Student: The target is an EF-hand domain-containing protein from unclassified Leptolyngbyaceae, possibly just one domain of it.

Target sequence: MLEEENLLQIIHRRLSADAQARLSYLRQRNEDGEITEMEHQELLNYVGRVEQQDVERTEALVRLAQVRGVELREFLENGEYL

Starting antibody Fv, each chain numbered sequentially: VH: QVQLQESGPGLVAPSQSLSITCTVSGFSLSDYRVNWVRQPPGKGLEWLGMISDLGKGYYNSALKSRLSISKDNSKSQVFLKMNSLHTDDTARYYCARQEHFSLRYWGQGTTVTVSS VL: DIVLTQSPASLSASVGETVTITCRASGNVTDLLAWYQQKQGKSPQLLVYYASSLADGVPSRFSGSGSGTQYSLKINSLQPDDFGSYYCQHLFFTSTFGGGTKLEIK

Co-folded model of the target and the binder:
């Protein structure tokens, strides 16, 4: 179903491997107290992107549970449906 | 065992700032979201905000201009700061760990009184 | 912003009775709704999450139901320990609580 295909695309969206590696590096610099002002702004941008994707993913998961007629608890807590 | 414990100043003067620390144990702040909730004496629960596992803050829209939430994962501490206090900010302040889009584990709360 | 309206605000009942508390949302909360019990002087305790899933350790005489904008908490065969305040909550990335329902012994 076309709606379900769109929901699955959103659910599976991830940062690229390079972006994830950069984010991990910046988080470590921040925890070590070595992060520069420019690096900190870059870190905040990545966190903003990841959090927005998490909001969209969660909304898509809830909608997919409705489309498939599955209880929310079973769906969100049981990865078999994904 | 999952535990949360709030520590705050007890008494604060109006117009000053409130700082409360939630110290957690039994889980990593990098894995779970922590929420702040308050309860004025004899009244209901009011959600203040949440800090995500990634460190992004979400806030009650009515309080957003005065409120900030931050954390230090390495110290297992979450921080609530509220500026420009009024006597209406007198309440018991709780931190709670989010699970299943609900608040499963709560601290005991700490009472803050805003008075001259 | 979602507003949750609980009814009734207070309720008197006897041990052994069945009571129902309702929570109306100003918009569809998609079953992301929890119920809490709070006894005087204590922290809130989770009863129900995802509208109808019972939290671990909660007696089966508690049940949650509803969908969309209308949700209910039902307590069958009230016990002395059930008296206190009850709150509904919608929690997604931001959150709101209902105004509460105080359940008193008649």
């Amino acid at each position: 179903m076309l709606e379900e295909e769109n929901l699955l695309q959103i659910i599976h969206r991830r940062l690229s491997a390079d972006a994830q590696a950069r984010l991990s590096y910046l988080r470590q610099r921040n925890e070590d107290g070595e992060i520069t002002e420019m690096e900190h702004q870059e870190l905040l941008n990545y966190v903003g992107r990841v959090e927005q994707q998490d909001v969209e993913r969660t909304e898509a998961l809830v909608r997919l549970a409705q489309v498939r007629g599955v209880e929310l608890r079973e769906f969100l807590e049981n990865g078999e449906y994904l | 065992q999952v535990q949360l414990q709030e520590s705050g100043p007890g008494l604060v003067a109006p117009s000053q700032s409130l700082s409360i620390t939630c110290t957690v144990s039994g889980f990593s702040l990098s894995d779970y979201r922590v929420n702040w909730v308050r309860q004025p004496p004899g009244k209901g629960l009011e959600w203040l905000g949440m800090i995500s596992d990634l460190g992004k803050g979400y806030y009650n829209s009515a309080l957003k201009s005065r409120l900030s939430i931050s954390k230090d994962n390495s110290k297992s501490q979450v921080f609530l700061k509220m500026n420009s206090l009024h006597t209406d900010d007198t309440a018991r302040y709780y931190c709670a760990r989010q699970e299943h889009f609900s608040l499963r584990y709560w601290g005991q709360g700490t009472t803050v009184t805003v008075s001259s | 912003d979602i507003v949750l309206t609980q009814s009734p605000a207070s309720l008197s009942a006897s041990v052994g009775e069945t009571v129902t508390i309702t929570c109306r949302a100003s918009g569809n909360v998609t079953d992301l709704l929890a119920w809490y019990q709070q006894k005087q002087g204590k922290s809130p305790q989770l009863l129900v999450y995802y509208a109808s899933s019972l939290a671990d350790g909660v007696p089966s005489r508690f049940s949650g139901s509803g969908s969309g904008t209308q949700y209910s908490l039902k307590i069958n065969s009230l016990q002395p320990d059930d008296f206190g305040s009850y709150y509904c909550q919608h929690l997604f990335f931001t959150s709101t609580f209902g105004g509460g329902t105080k359940l008193e012994i008649k």

Tutor: All structures and binding effects here are inferred by computation, not observed.

Student: The first trial is heavy-chain Leu54Pro. This CDR-H2 leucine rests against target Val50 and Glu51. What happens?

Tutor: The change is predicted to be damaging, and no reliable binding arrangement emerges. Proline shortens the hydrophobic reach and restricts the backbone, either of which could unsettle the loop.

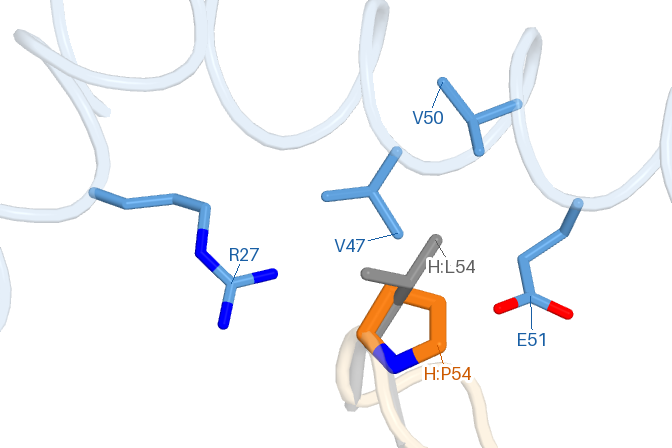
Heavy-chain Leu54Pro overlaid on the reference pose near target Val50 and Glu51, with the old side chain gray, the new one orange and target residues blue. Here and below, any dashes link polar atoms that lie close in one sampled model; the text follows the consensus of the predictions, so the two can differ.

Student: What about heavy-chain Leu54His/light-chain Phe92His? The phenylalanine, in CDR-L3, lies against target Thr58 and Glu59.

Tutor: Together they are predicted to be damaging, leaving the antibody's placement uncertain. Both make a hydrophobic contact more polar, but their effects cannot be separated.

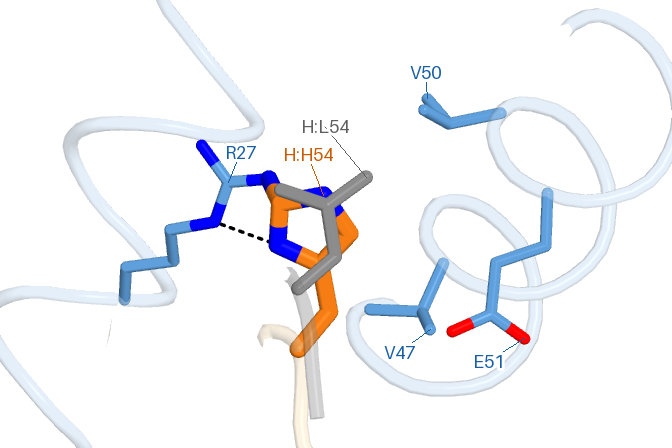
Heavy-chain Leu54His with target Arg27, Val47, Val50 and Glu51.

Student: Next is heavy-chain Lys56Leu/light-chain Thr30Leu. The lysine leans on target Glu51, and the CDR-L1 threonine on target Val62.

Tutor: The prediction is a damaging effect, with no dependable pose. Leucine might fit poorly at either site; adding hydrophobicity is apparently not enough.

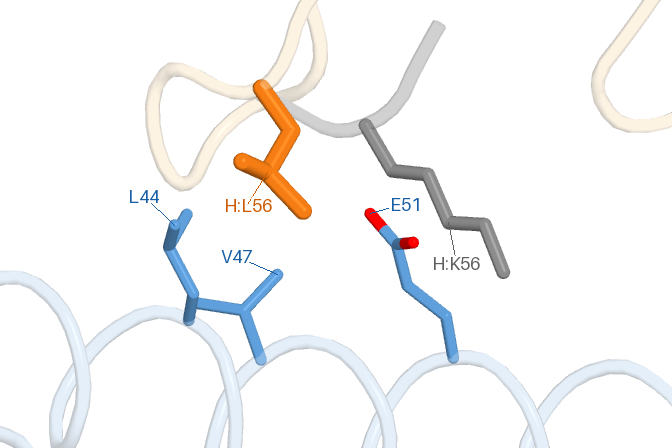
Heavy-chain Lys56Leu with target Leu44, Val47 and Glu51.

Student: Light-chain Phe93 in CDR-L3 covers target Asp54 and Val55. How does Phe93Lys fare?

Tutor: It is predicted to be damaging, and the complex cannot be modelled with confidence. Lysine could in principle pair with the aspartate, but losing the ring's broad packing surface probably costs more.

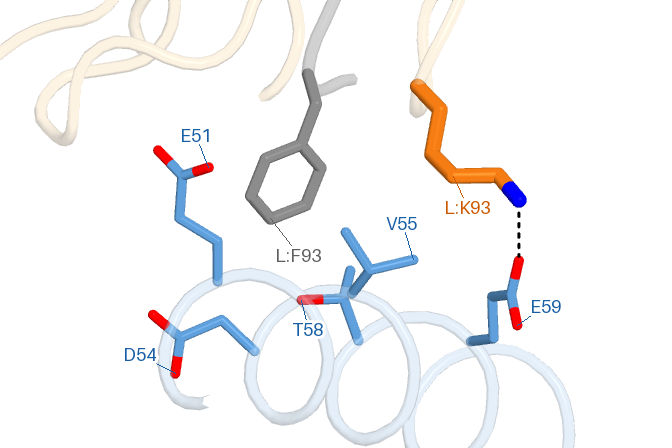
Light-chain Phe93Lys with target Glu51, Asp54, Val55, Thr58 and Glu59.

Student: And light-chain Phe92Ile, replacing the ring against target Thr58 and Glu59?

Tutor: That is predicted to be damaging too, with no trustworthy pose. Isoleucine is still hydrophobic, so the flat shape or reach of phenylalanine seems to matter.

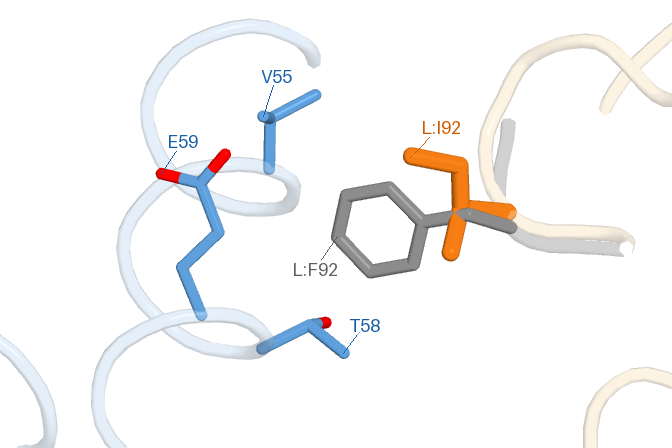
Light-chain Phe92Ile overlaid on the reference pose near target Val55, Thr58 and Glu59.

Student: Light-chain Thr30Leu/Phe93Arg alters the contacts with target Val62 and with target Asp54 and Val55. What is the result?

Tutor: The pair is predicted to be damaging, and its contacts are unresolved. This fits a need for the ring at light-chain 93, although Thr30Leu may contribute.

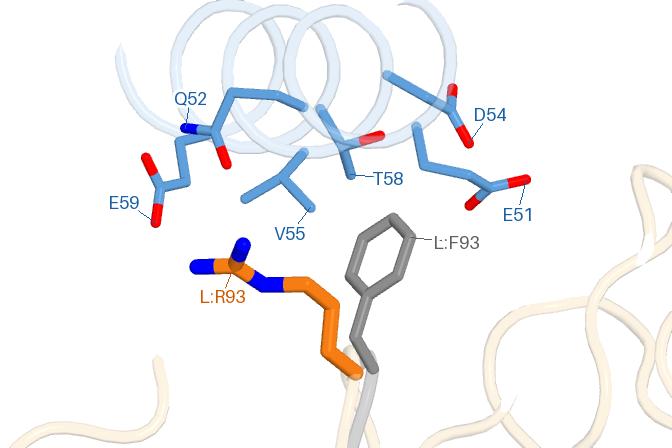
Light-chain Phe93Arg overlaid on the reference pose near target Asp54, Val55 and Thr58.

Student: Consider light-chain Thr30Arg/Tyr50Lys. Besides the threonine on target Val62, this replaces a CDR-L2 tyrosine that lies against target Leu72, Arg73, Leu76 and Glu77 and hydrogen-bonds to that glutamate.

Tutor: The combination is predicted to be damaging, with no convincing placement. Lysine would struggle to reproduce the tyrosine's packing and would bring positive charge near target Arg73, but either change could be responsible.

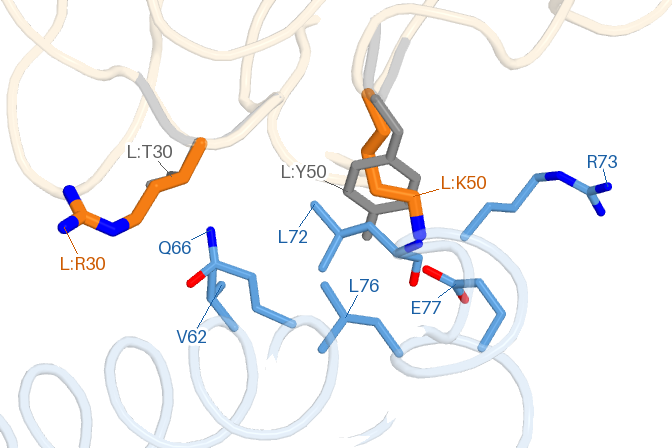
Light-chain Tyr50Lys and Thr30Arg overlaid on the reference pose near target Val62, Leu72, Arg73, Leu76 and Glu77.

Student: What does light-chain Phe93Val do at the patch formed by target Asp54 and Val55?

Tutor: Valine is predicted to be damaging, and the pose is again uncertain. It is probably too small to cover the patch. Together with the lysine result, this suggests a preference for an aromatic ring.

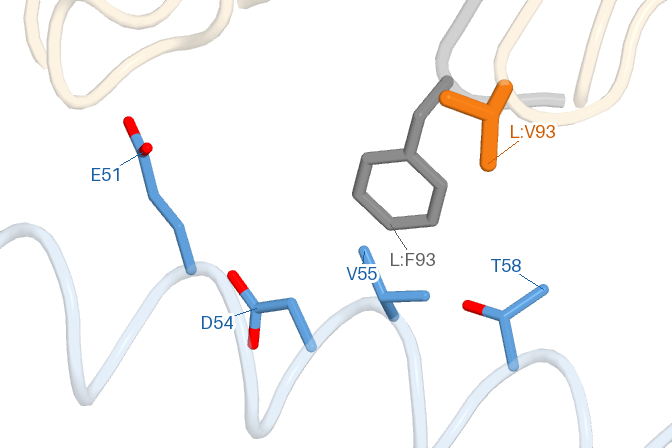
Light-chain Phe93Val with target Glu51, Asp54, Val55 and Thr58.

Student: Now heavy-chain Leu54Tyr/Phe101Ile. The leucine meets target Val50 and Glu51, and the CDR-H3 phenylalanine sits on target Thr58.

Tutor: These come out as damaging in the prediction, without a settled arrangement. Tyrosine may crowd one site, or isoleucine may underfill the other.

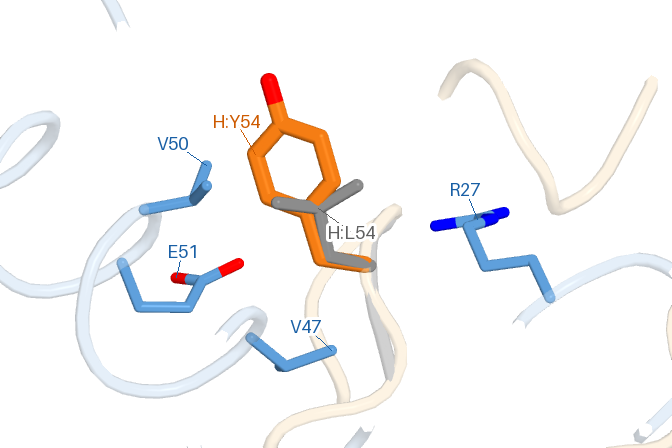
Heavy-chain Leu54Tyr overlaid on the reference pose near target Arg27, Val47, Val50 and Glu51.

Student: How about heavy-chain Tyr58Asn/light-chain Tyr49Asp? The first tyrosine hydrogen-bonds to target Glu51; the second, in the framework, only grazes target Arg73.

Tutor: A damaging effect is predicted, and no clear pose forms. Asparagine may be too short to keep the hydrogen bond, while the framework change could disturb the neighbouring loops.

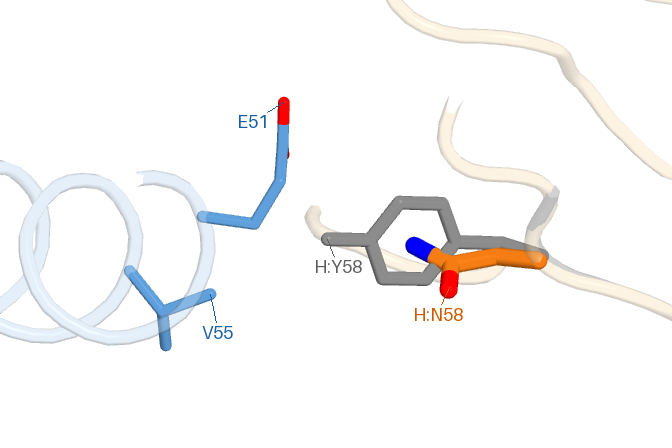
Heavy-chain Tyr58Asn overlaid on the reference pose near target Glu51 and Val55.

Student: Next comes light-chain Ser53Thr/Phe93Tyr. The CDR-L2 serine just brushes target Arg73, and the phenylalanine covers target Asp54 and Val55.

Tutor: This pair is predicted to be advantageous and becomes the reference. Light-chain Thr53 now packs against target Arg73, perhaps through its added methyl group. Light-chain Tyr93 keeps the ring on target Asp54 and Val55 and adds a hydroxyl suited to these partly polar surroundings. Neither change can be credited alone.

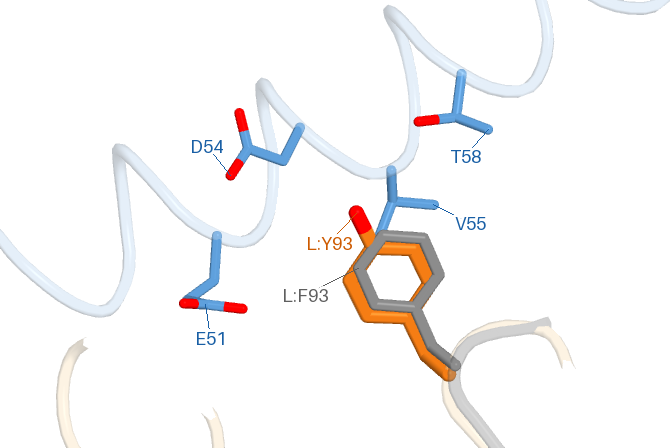
Light-chain Phe93Tyr with target Glu51, Asp54, Val55 and Thr58.

Student: On that reference, what about heavy-chain Ser30Glu/light-chain Phe92Asp? The CDR-H1 serine skims target Arg27, and the phenylalanine now contacts target Val55, Thr58 and Glu59.

Tutor: They are predicted to be damaging, with no reliable pose. Aspartate removes the ring and would put negative charge near target Glu59, a plausible cause, though the heavy-chain glutamate's share is unknown.

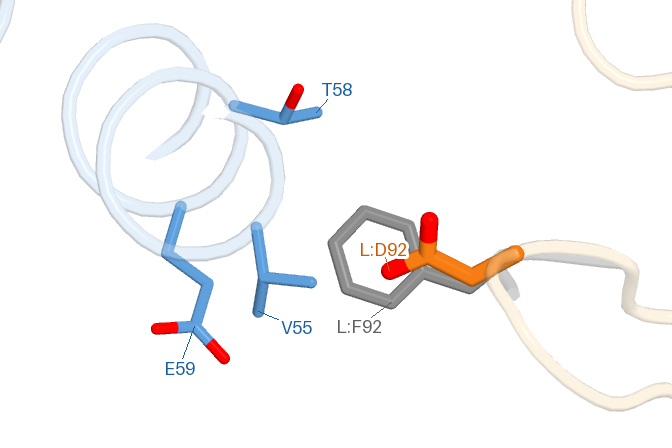
Light-chain Phe92Asp overlaid on the reference pose near target Val55, Thr58 and Glu59.

Student: And heavy-chain Arg33Thr/Tyr58Asp? The CDR-H1 arginine forms a salt bridge with target Asp54 in the starting design but only grazes it in the reference. The tyrosine hydrogen-bonds to target Glu51.

Tutor: That is predicted to be damaging. The antibody adopts a different pose, in which neither new residue keeps a steady target contact. Removing a positive charge and adding a negative one probably suits this acidic stretch poorly.

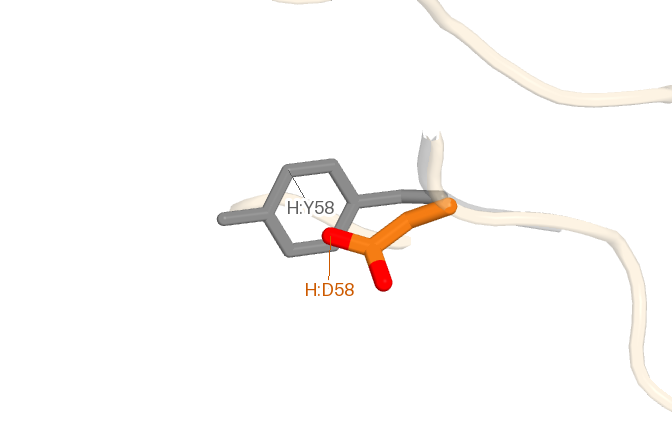
Heavy-chain Tyr58Asp, with the reference binder overlaid on the new pose and no target residue close enough to draw.

Student: Light-chain Thr53 rests on target Arg73. What follows from Thr53Val?

Tutor: It is predicted to be severely damaging, leaving no dependable arrangement. Valine is nearly the same shape but lacks the hydroxyl that serine and threonine share. That polar group therefore seems important, although no hydrogen bond to the target is evident to explain why.

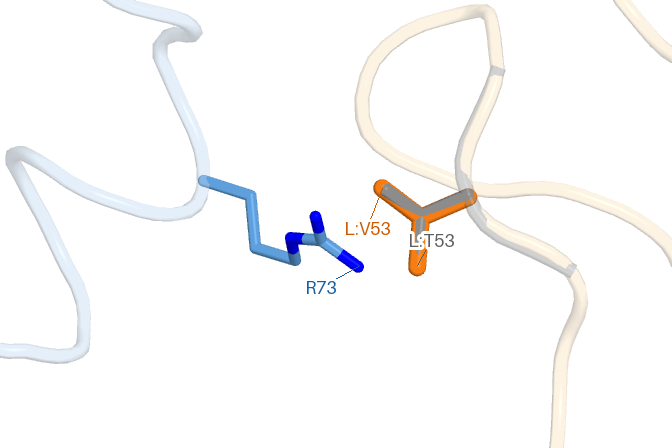
Light-chain Thr53Val overlaid on the reference pose near target Arg73.

Student: Its neighbour, light-chain Ser52, has no steady contact with the target. How does Ser52Asp fare?

Tutor: The change is predicted to be advantageous, so it joins the reference. The aspartate makes no steady contact either, and the contacts do not explain the gain. An indirect effect on the loop is possible.

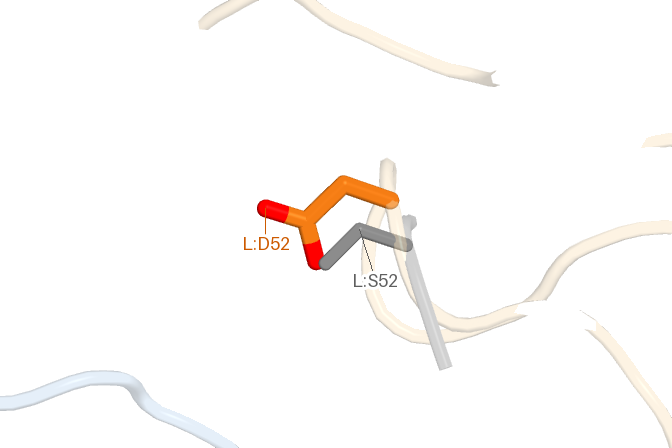
Light-chain Ser52Asp, with no target residue close enough to draw.

Student: What about heavy-chain Lys56Tyr, where the CDR-H2 lysine lies against target Glu51?

Tutor: Tyrosine is predicted to be advantageous and is carried into the reference. It retains the contact with target Glu51 and extends over target Val47 and Gly48. Elsewhere, heavy-chain Tyr58 gains packing on target Glu51 and light-chain Tyr93 on target Thr58, while light-chain Phe92 loses its hold on target Val55. Glycine leaves an open spot on a helix, and a flat ring probably covers it better than lysine does, or perhaps the leucine in the earlier pair.

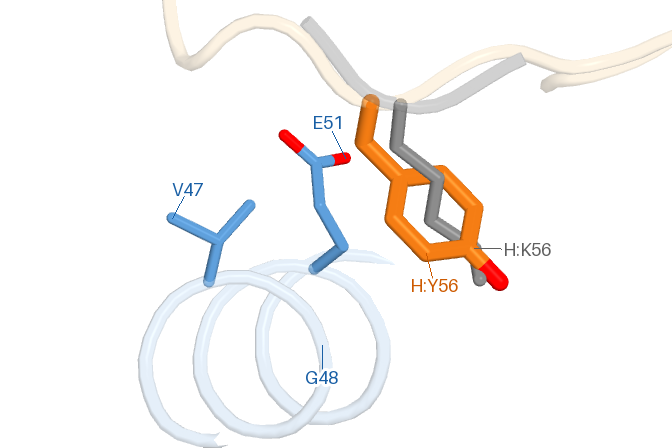
Heavy-chain Lys56Tyr with target Val47, Gly48 and Glu51.

Student: And light-chain Leu91Val, at a CDR-L3 position with no steady target contact?

Tutor: It is predicted to be tolerated, with about the same result, so the reference keeps leucine. Valine also makes no steady contact, and trimming this side chain appears to matter little.

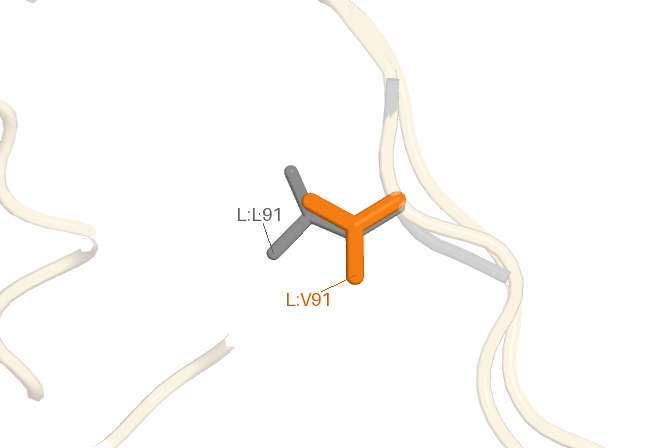
Light-chain Leu91Val, with no target residue close enough to draw.

Student: Which design is best overall?

Tutor: The one carrying heavy-chain Lys56Tyr and light-chain Ser52Asp/Ser53Thr/Phe93Tyr. It is predicted to be far better than the start, though its modelled interface is only moderately confident.

Its sequence is: VH: QVQLQESGPGLVAPSQSLSITCTVSGFSLSDYRVNWVRQPPGKGLEWLGMISDLGYGYYNSALKSRLSISKDNSKSQVFLKMNSLHTDDTARYYCARQEHFSLRYWGQGTTVTVSS VL: DIVLTQSPASLSASVGETVTITCRASGNVTDLLAWYQQKQGKSPQLLVYYADTLADGVPSRFSGSGSGTQYSLKINSLQPDDFGSYYCQHLFYTSTFGGGTKLEIK

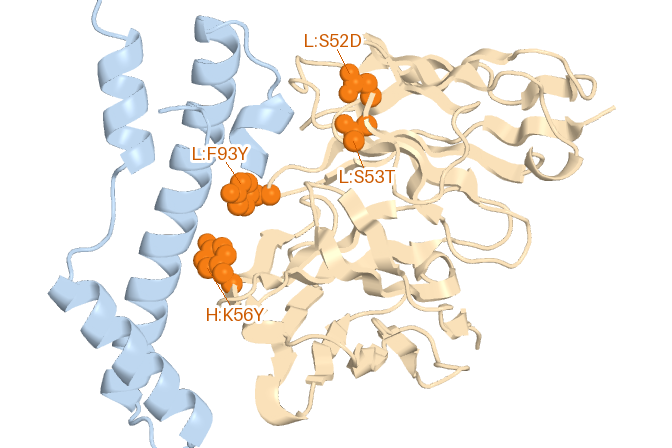
The whole final complex, with the target pale blue, the binder pale orange and the side chains that differ from the start as orange spheres.

Student: So what does this target want from a binder?

Tutor: The predictions favor aromatic rings along its helices, with polar groups that meet its acidic side chains. In the best design, heavy-chain Tyr56 covers target Val47 and Gly48, and heavy-chain Leu54 packs against target Arg27, Val47 and Val50. Target Glu51 takes hydrogen bonds from heavy-chain Ser52 and Tyr58, while heavy-chain Arg33 forms salt bridges with it and target Asp54.

Further along, light-chain Tyr93 lies on target Asp54, Val55 and Thr58, hydrogen-bonding to the aspartate and threonine. Light-chain Phe92 and heavy-chain Phe101 also rest on target Thr58. Light-chain Tyr50 packs against target Arg73 and Leu76 and, like heavy-chain His100, hydrogen-bonds to target Glu77. Beside target Arg73, the predictions favor a small hydroxyl-bearing residue at light-chain 53. They also favor aspartate at light-chain 52, for unclear reasons, since it ends up near the like charge of target Glu71.

They argue against giving up the rings at light-chain 92 and 93, putting proline at heavy-chain 54, or removing the hydroxyl at light-chain 53. Less firmly, because the evidence comes from paired changes, they disfavor replacing light-chain Tyr50 or adding negative charge opposite target Glu51 and Glu59.